# Shaping a minibinder for SsrA-binding protein

A histidine sits on a loop of SsrA-binding protein, offering a ring that a partner can either rest against or hydrogen-bond to. Nearby lie greasy patches and several positive side chains. This surface, on a bacterial protein that helps rescue stalled ribosomes, is the target for an 80-residue minibinder.

The target: MPRPEGRVLVAQNKKARHDYHIGDRVEAGLVLLGTEVKSLRAGRASLTDGFATIDDGEVWLRGVNIPEYKFGTHSHGPTRNRKLLLHRREIAKLEKEVANSGRTLVPLSIYFSDGYAKVEIAVATGKKDWDKRQTIAERDANREAQRALASRNKRGR

The starting binder: MSLSDADKLRAQIRALFRELAEEPGEDGESDGDWASRLFQEGLERAGLLEPPDDDDEVFEARYRIIQDLHAEFDDILRNR

In silico complex, binder last:
């Protein structure tokens, strides 16, 4: 039987879109157990705590919860690390973007595309981290002002 | 990849999964962790997990084979 055509959403990461400035996106395949595919087909996944890392040229999806499927022979650990499948050129691009900028990789959505599971991941910068950089700059300016005041008060050397 | 090549690859990998499934789990390893490790090891030995430089159509075809193999693996585990 052919797999269904089209795109069927399983889960979105609304927290990531709220918490991050989202940059470049890429679609990746996932190395999944059959029990994981079954849970995804049932619409069960949580991306909220998900992130991806690149270790030795391999991309790993971490912290994503795909609940156990109780009717399988050997069910998966819900938050096991899952290898992502991308073109070598895509991995190289992502590696440059996260190594040089302090950015992170977050999953935005999991879906079936023509019946095959896919995940969209994105290069992301935390809005709080961006705000922290501004706040640190403001704190440094205030610290300089405080030092200037302290120097004035130390008259007489 | 031709249909004949894909069928040969699937047959090869089924045989490999059967061999791997005969090994016992490690101490403290859940059935799910055991299955995950064996599935990934089988794909890795078959050379299916290396990132390709293929064009998008060939990459997608390879990925679909990989994802379809989970059902083959489940069948092997179920029939042990």
């Amino acid at each position: 039987m052919p797999r269904p055509e089209g795109r069927v959403l399983v889960a979105q990461n609304k927290k990531a879109r709220h918490d991050y400035h989202i940059g470049d996106r890429v679609e990746a395949g996932l190395v999944l157990l059959g029990t994981e595919v079954k849970s995804l087909r049932a619409g069960r996944a949580s991306l909220t705590d998900g992130f991806a890392t690149i270790d030795d040229g391999e991309v790993w999806l971490r912290g994503v919860n795909i609940p156990e499927y109780k009717f399988g022979t050997h069910s998966h650990g819900p938050t096991r690390n899952r290898k992502l499948l991308l073109h070598r050129r895509e991995i190289a691009k992502l590696e440059k973007e996260v190594a040089n900028s302090g950015r992170t990789l977050v999953p935005l959505s999991i879906y079936f595309s023509d019946g095959y599971a896919k995940v969209e991941i994105a290069v992301a910068t935390g809005k709080k981290d961006w705000d922290k950089r501004q706040t640190i700059a403001e704190r440094d300016a205030n610290r300089e002002a405080q030092r200037a005041l302290a120097s004035r008060n130390k008259r007489g050397r | 990849m031709s249909l004949s090549d894909a069928d040969k690859l699937r047959a090869q990998i089924r045989a490999l999964f059967r061999e791997l499934a005969e090994e016992p789990g490690e101490d403290g390893e859940s059935d799910g962790d055991w299955a995950s490790r064996l599935f990934q090891e089988g794909l890795e030995r078959a050379g299916l997990l290396e990132p390709p430089d293929d064009d998008d159509e060939v990459f997608e075809a390879r990925y679909r084979i990989i994802q379809d193999l989970h059902a083959e693996f489940d069948d092997i585990l179920r029939n042990r």

The binder's second helix lies by that histidine, the target's H74, and by L33. The loop that follows passes the target's H87 and R88, and the third helix crosses its strands around L85 and Y116.

Each step makes substitutions in the binder and compares the result with the template, the best design so far. All structures and changes in binding here come from computation, not experiment.

## D54Y

The binder's D54, in the loop, hydrogen-bonds through its backbone to the target's H87. What does a tyrosine do here?

The variant is less likely to bind, by the model, and is dropped. The backbone bond survives and the ring finds no partner. Losing a negative charge near the target's arginines, or adding bulk to the loop, may be the cost.

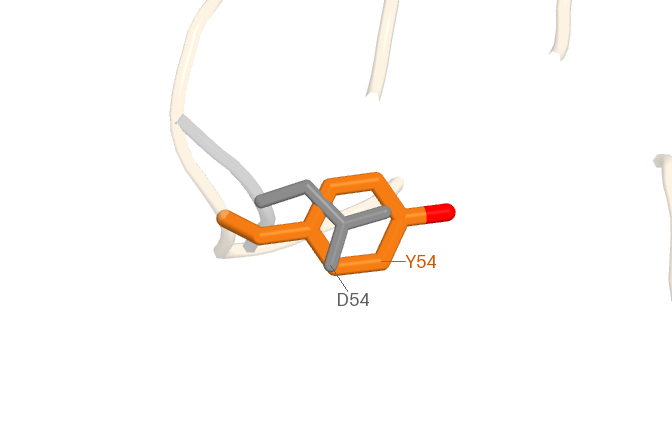
D54Y, with the old side chain in gray and the new in orange; target residues, blue in these close-ups, are too distant to appear here. Only one of the repeated predictions is pictured each time, with dashes for its possible hydrogen bonds; some don't hold up in repeat predictions, and the text doesn't count them.

## L49A

L49, in the same loop, leans on the target's K83. How does a shorter alanine fare?

This substitution is predicted to be deleterious, so leucine stays. A49 hardly reaches K83, and although new contacts form elsewhere, the second helix loses packing on the target's H74, L33 and R80. Leucine probably helps seat this part of the binder.

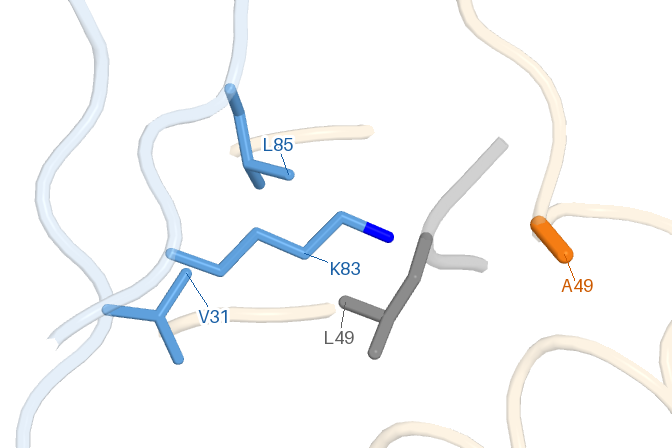
L49A beside the target's V31, K83 and L85.

## D54T

Back at D54, with its backbone bond to the target's H87, what happens with threonine?

The predicted effect is neutral, and the template is unchanged. The backbone now bonds to the target's R89 too, while the binder's D53 loses its salt bridge to R88. Since threonine also removes the charge, tyrosine's trouble was more likely its size.

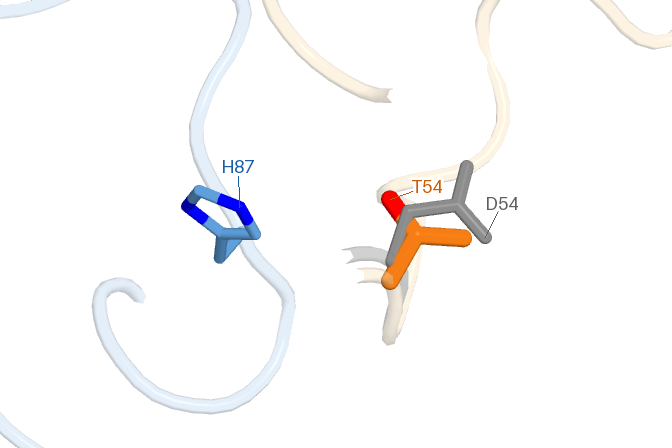
D54T with the target's H87.

## E60Y

On the third helix, E60 forms a salt bridge with the target's K118. Can tyrosine take its place?

By the model, the variant is far less likely to bind, and it is discarded. It cannot be placed on the target with confidence. The lost charge pair is a plausible cause, though the bulky ring could also interfere.

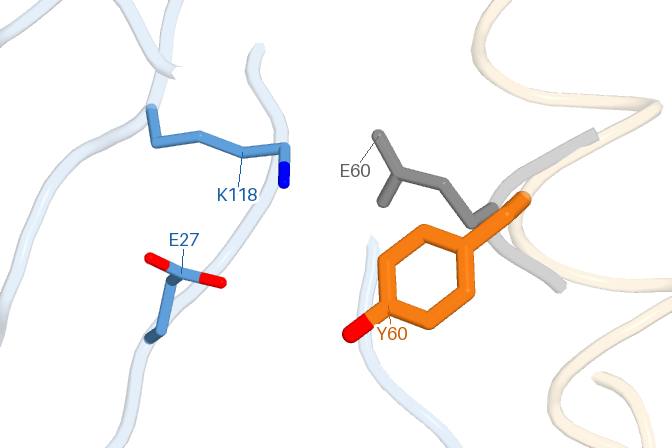
E60Y near the target's E27 and K118.

## Q12L/S36A/A71F

S36, on the second helix, touches the target's L33 and R80 and hydrogen-bonds to the latter. Q12 on the first helix and A71 on the third make no lasting contact. What comes of making all three more hydrophobic?

The combination is predicted to be beneficial and becomes the template. A36 keeps the packing without the hydrogen bond, while L12 and F71 stay off the target. Leucine and alanine favor helices, so the fold may be steadier, but no single substitution can be credited.

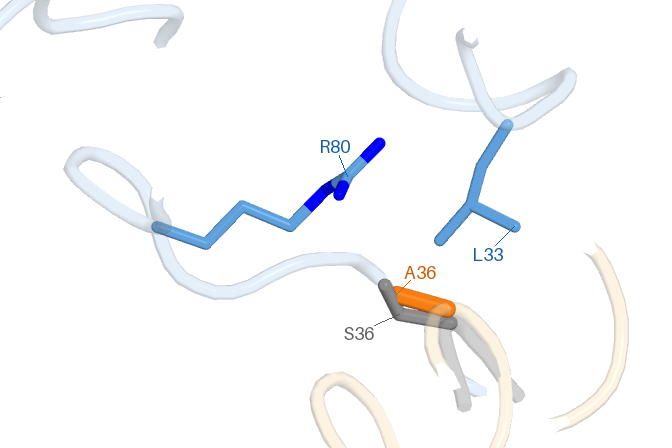
S36A against the target's L33 and R80.

## A36R

The new A36 rests against the target's L33 and R80. How about a long, charged arginine?

The model makes this variant much less likely to bind, and alanine remains. R36 keeps both neighbors and adds a hydrogen bond to the backbone of the target's H76. Yet it brings a positive charge up against R80, and repulsion or crowding probably outweighs the new bond.

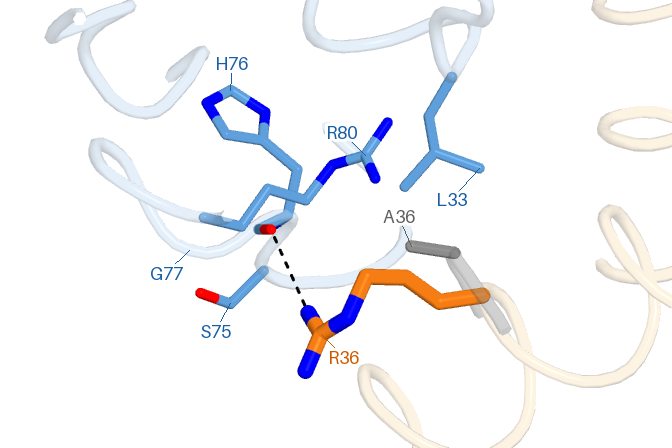
A36R among the target's L33, S75, H76, G77 and R80.

## W34K/F39H/P52Q

On the second helix, W34 touches the target's H74, and F39 covers V31, L32 and L33. In the loop, P52 meets the target's H87 and pairs backbones with R88. What if all three turn polar?

Together they are predicted to be neutral and are not kept. K34 leaves the target, H39 retains only L33, and Q52 keeps just the backbone bond. New contacts, including a salt bridge from the binder's E44 to the target's K83, may offset the lost packing.

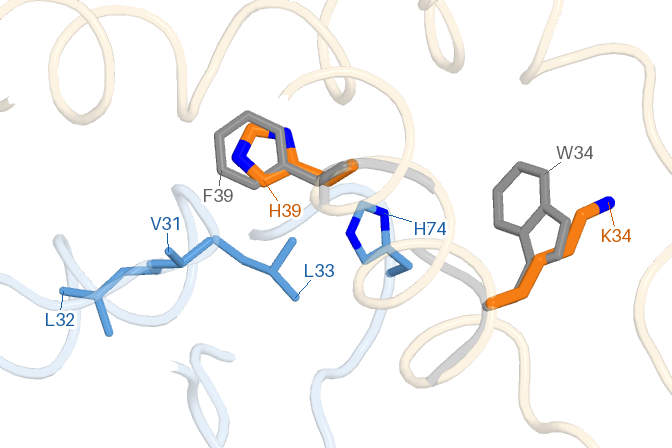
F39H and W34K with the target's V31, L32, L33 and H74.

## F59A

F59, on the third helix, lies across the target's L85, L86 and H87. What follows from trimming it to alanine?

The variant is about as likely to bind, by the model, and the template stands. A59 touches only H87, while the binder's E50 gains a salt bridge to the target's R88. Either that compensates, or the ring matters less than its contacts suggest.

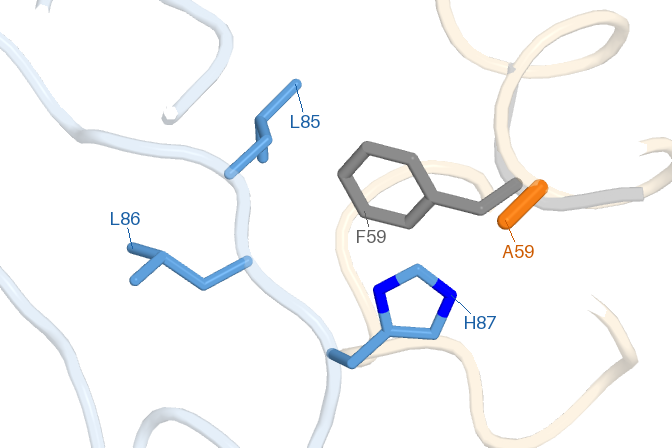
F59A facing the target's L85, L86 and H87.

## Y63F

Y63, on the same helix, nestles against the target's G29, L30, L85, A117 and K118, hydrogen-bonding to the backbones of L30 and A117. Does its hydroxyl matter?

Removing it is predicted to be neutral, and tyrosine is retained. F63 loses those bonds and settles against G29, Y116 and K118. The binder's Q67 picks up the backbone of the target's L30, which may cushion the loss.

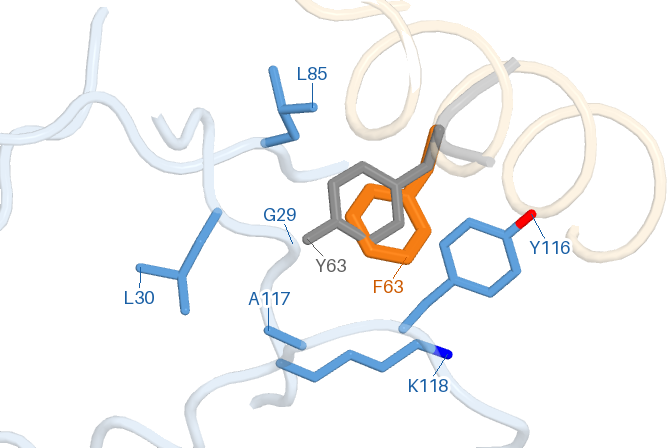
Y63F with the target's G29, L30, L85, Y116, A117 and K118.

## L77T

Near the end of the third helix, L77 rests on the target's H74. How does a small, polar threonine compare?

This design is more likely to bind, by the model, and takes over as the template. T77 still touches H74 and now hydrogen-bonds to it through both side chain and backbone. A polar partner plausibly suits the histidine, although contacts also shift elsewhere.

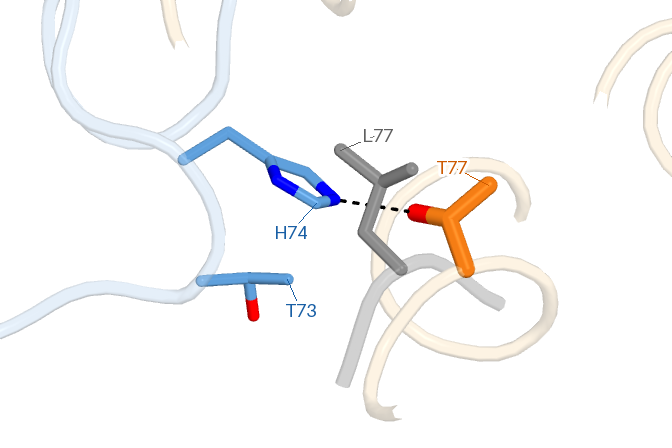
L77T beside the target's T73 and H74.

## D55S

D55, in the loop, only grazes the target's H87. What does serine change?

The substitution is predicted to be beneficial and is carried forward. S55 is just as marginal a contact, but the binder's P52 regains packing on H87, and a hydrogen bond to that histidine passes from D56 to D54. Removing one charge from a run of aspartates may let the loop settle.

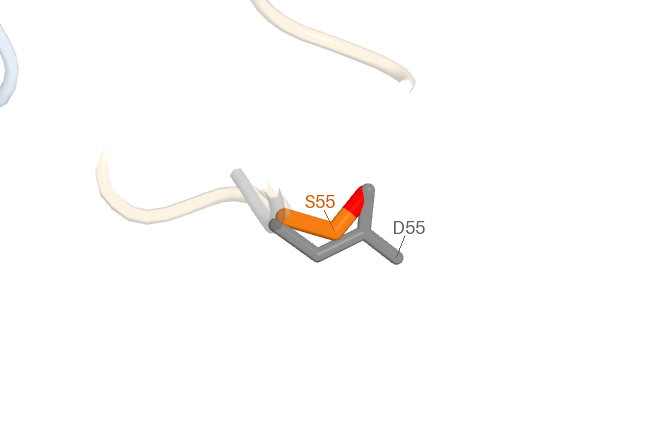
D55S, with no target residue near enough to show.

## V58E

V58, early in the third helix, has no regular partner on the target. Would glutamate make a difference?

The prediction is neutral, so valine stays. E58 finds no partner either. Far along the helix, the binder's F73 and D74 gain contacts with the target's H74 and T73, to no evident benefit.

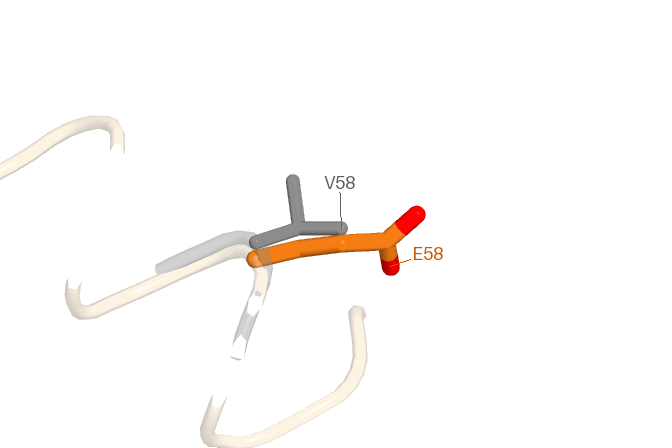
V58E, with no target residue close by.

## D33F

The binder's D33, on the second helix, also makes no consistent contact with the target. What about phenylalanine there?

It is predicted to be strongly deleterious and is rejected. No reliable binding arrangement emerges. The contacts do not explain this; perhaps aspartate supports the local fold, or the ring disturbs it.

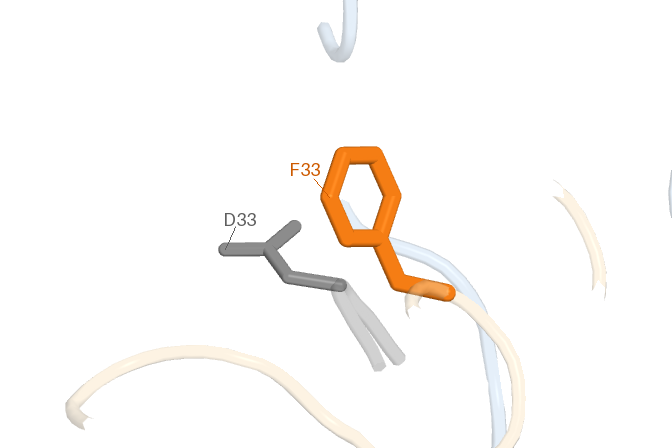
D33F laid onto the template's pose, with no target residue within range.

## R18E/D33F/H70S

H70, on the third helix, presses against the target's L33 and G34, while the binder's R18, on the first helix, and D33 lack steady contacts. How do substitutions at all three behave together?

The variant is far less likely to bind, by the model, and is set aside. Again its position on the target is uncertain. D33F alone does as much, so this step says little about R18E or H70S.

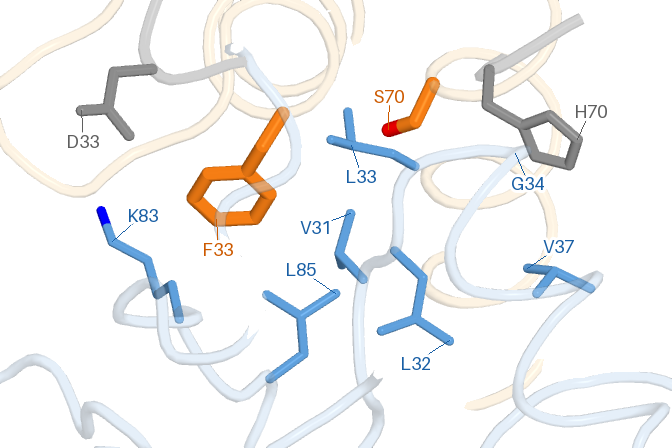
H70S and D33F with the target's V31, L32, L33, G34, V37, K83 and L85.

## R78E

R78, near the binder's tail, just brushes the target's T73. What does reversing its charge do?

The reversal is predicted to be deleterious, and arginine is kept. E78 loses touch with the target, and the binder's D31, D54 and H70 lose interactions with the target's H74, H87 and L33, respectively. The effect may be indirect, since a negative charge is unfavorable at a helix's C-terminal end.

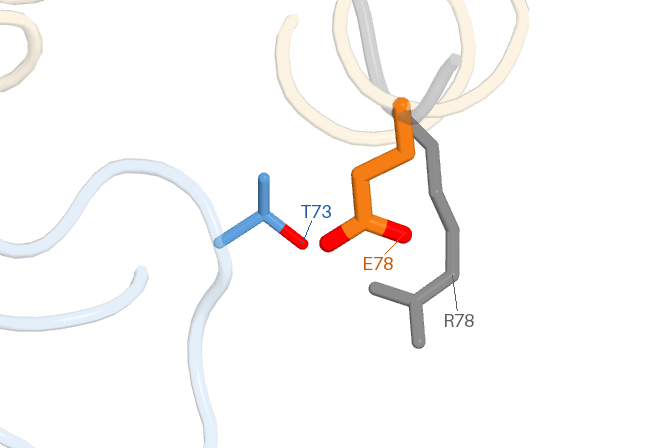
R78E near the target's T73.

## P52Q

P52 touches the target's H87 and shares a backbone hydrogen bond with R88. How does glutamine do on its own?

By the model, binding is about equally likely, and the template keeps proline. As before, Q52 gives up the H87 packing but holds the backbone bond, which suggests that the main chain matters more here than the side chain.

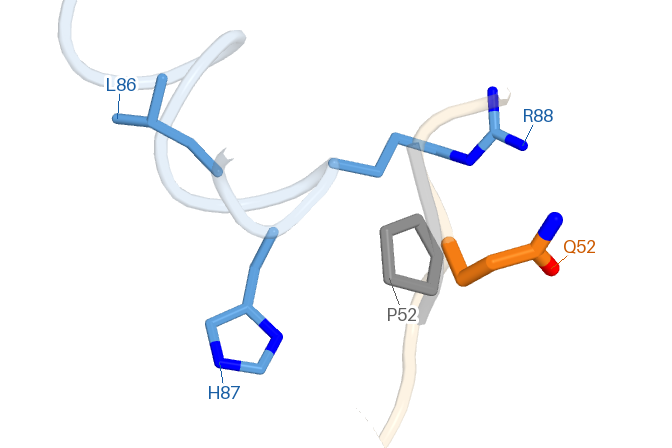
P52Q alongside the target's L86, H87 and R88.

## D75E

D75, late in the third helix, makes no stable contact with the target. What does a longer acid do?

The swap is predicted to be neutral and is not adopted. E75 has the same charge and still no partner, which fits the result.

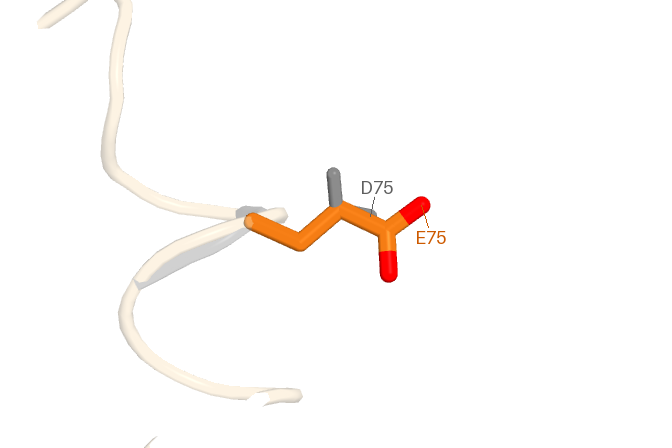
D75E, with no target residue near enough to draw.

## D5E

D5, on the first helix, is likewise out of contact. How does glutamate fare here?

The predicted effect is neutral, leaving the template as it is. E5 stays clear of the target, and the binder's distant T77 picks up packing on the target's H74 without apparent gain.

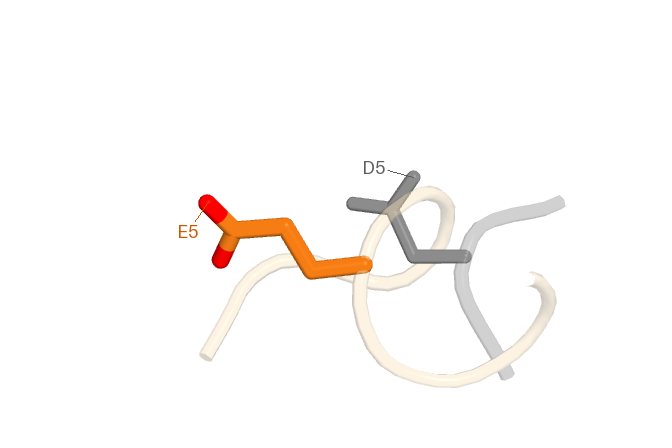
D5E, with no target residue in its vicinity.

## What the target wants

The best design carries Q12L/S36A/D55S/A71F/L77T. By the model, it is far more likely to bind than the start, and its interface is confidently predicted.

Its sequence: MSLSDADKLRALIRALFRELAEEPGEDGESDGDWAARLFQEGLERAGLLEPPDDSDEVFEARYRIIQDLHFEFDDITRNR

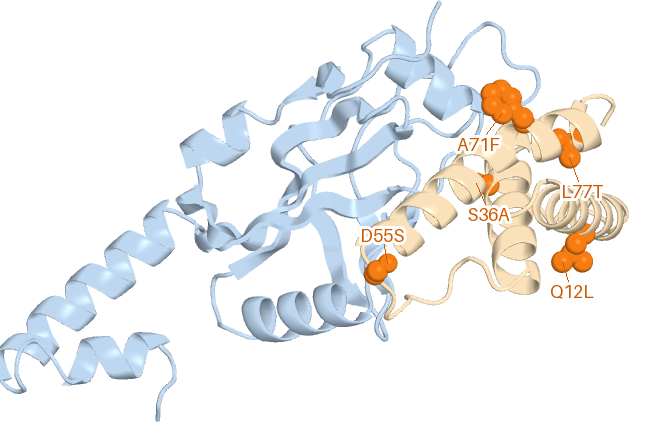
The final complex, with the target in pale blue, the binder in pale orange and the substituted side chains as orange spheres.

The predictions favor acidic partners for the target's positive rim. The binder's E60, paired with K118, has the clearest support. E44 meets the target's K83, E50 and D53 meet R88, and D56 meets R89, though these pairs were not tested directly. The binder's loop also grips the target's H87 to R89 through its backbone, tolerating glutamine at 52 and threonine at 54, and preferring serine to aspartate at 55.

In the middle, the binder's F39, F59 and Y63 cover the target's hydrophobic patches, while R64, Q67 and D68 surround its Y116. Those aromatic positions show some slack in the model, whereas binder position 49 prefers leucine to alanine against the target's K83. Position 36 suits a small side chain beside the target's R80. At 77, threonine is favored over leucine, although its contact with the target's H74 comes and goes between models; the binder's D31 holds that histidine in the final structure.

The predictions argue against large aromatics at binder positions 33, 54 and 60, arginine at 36 and glutamate at 78. Even residues that scarcely meet the target can change the predicted binding, so the binder's own shape deserves as much care as its contacts.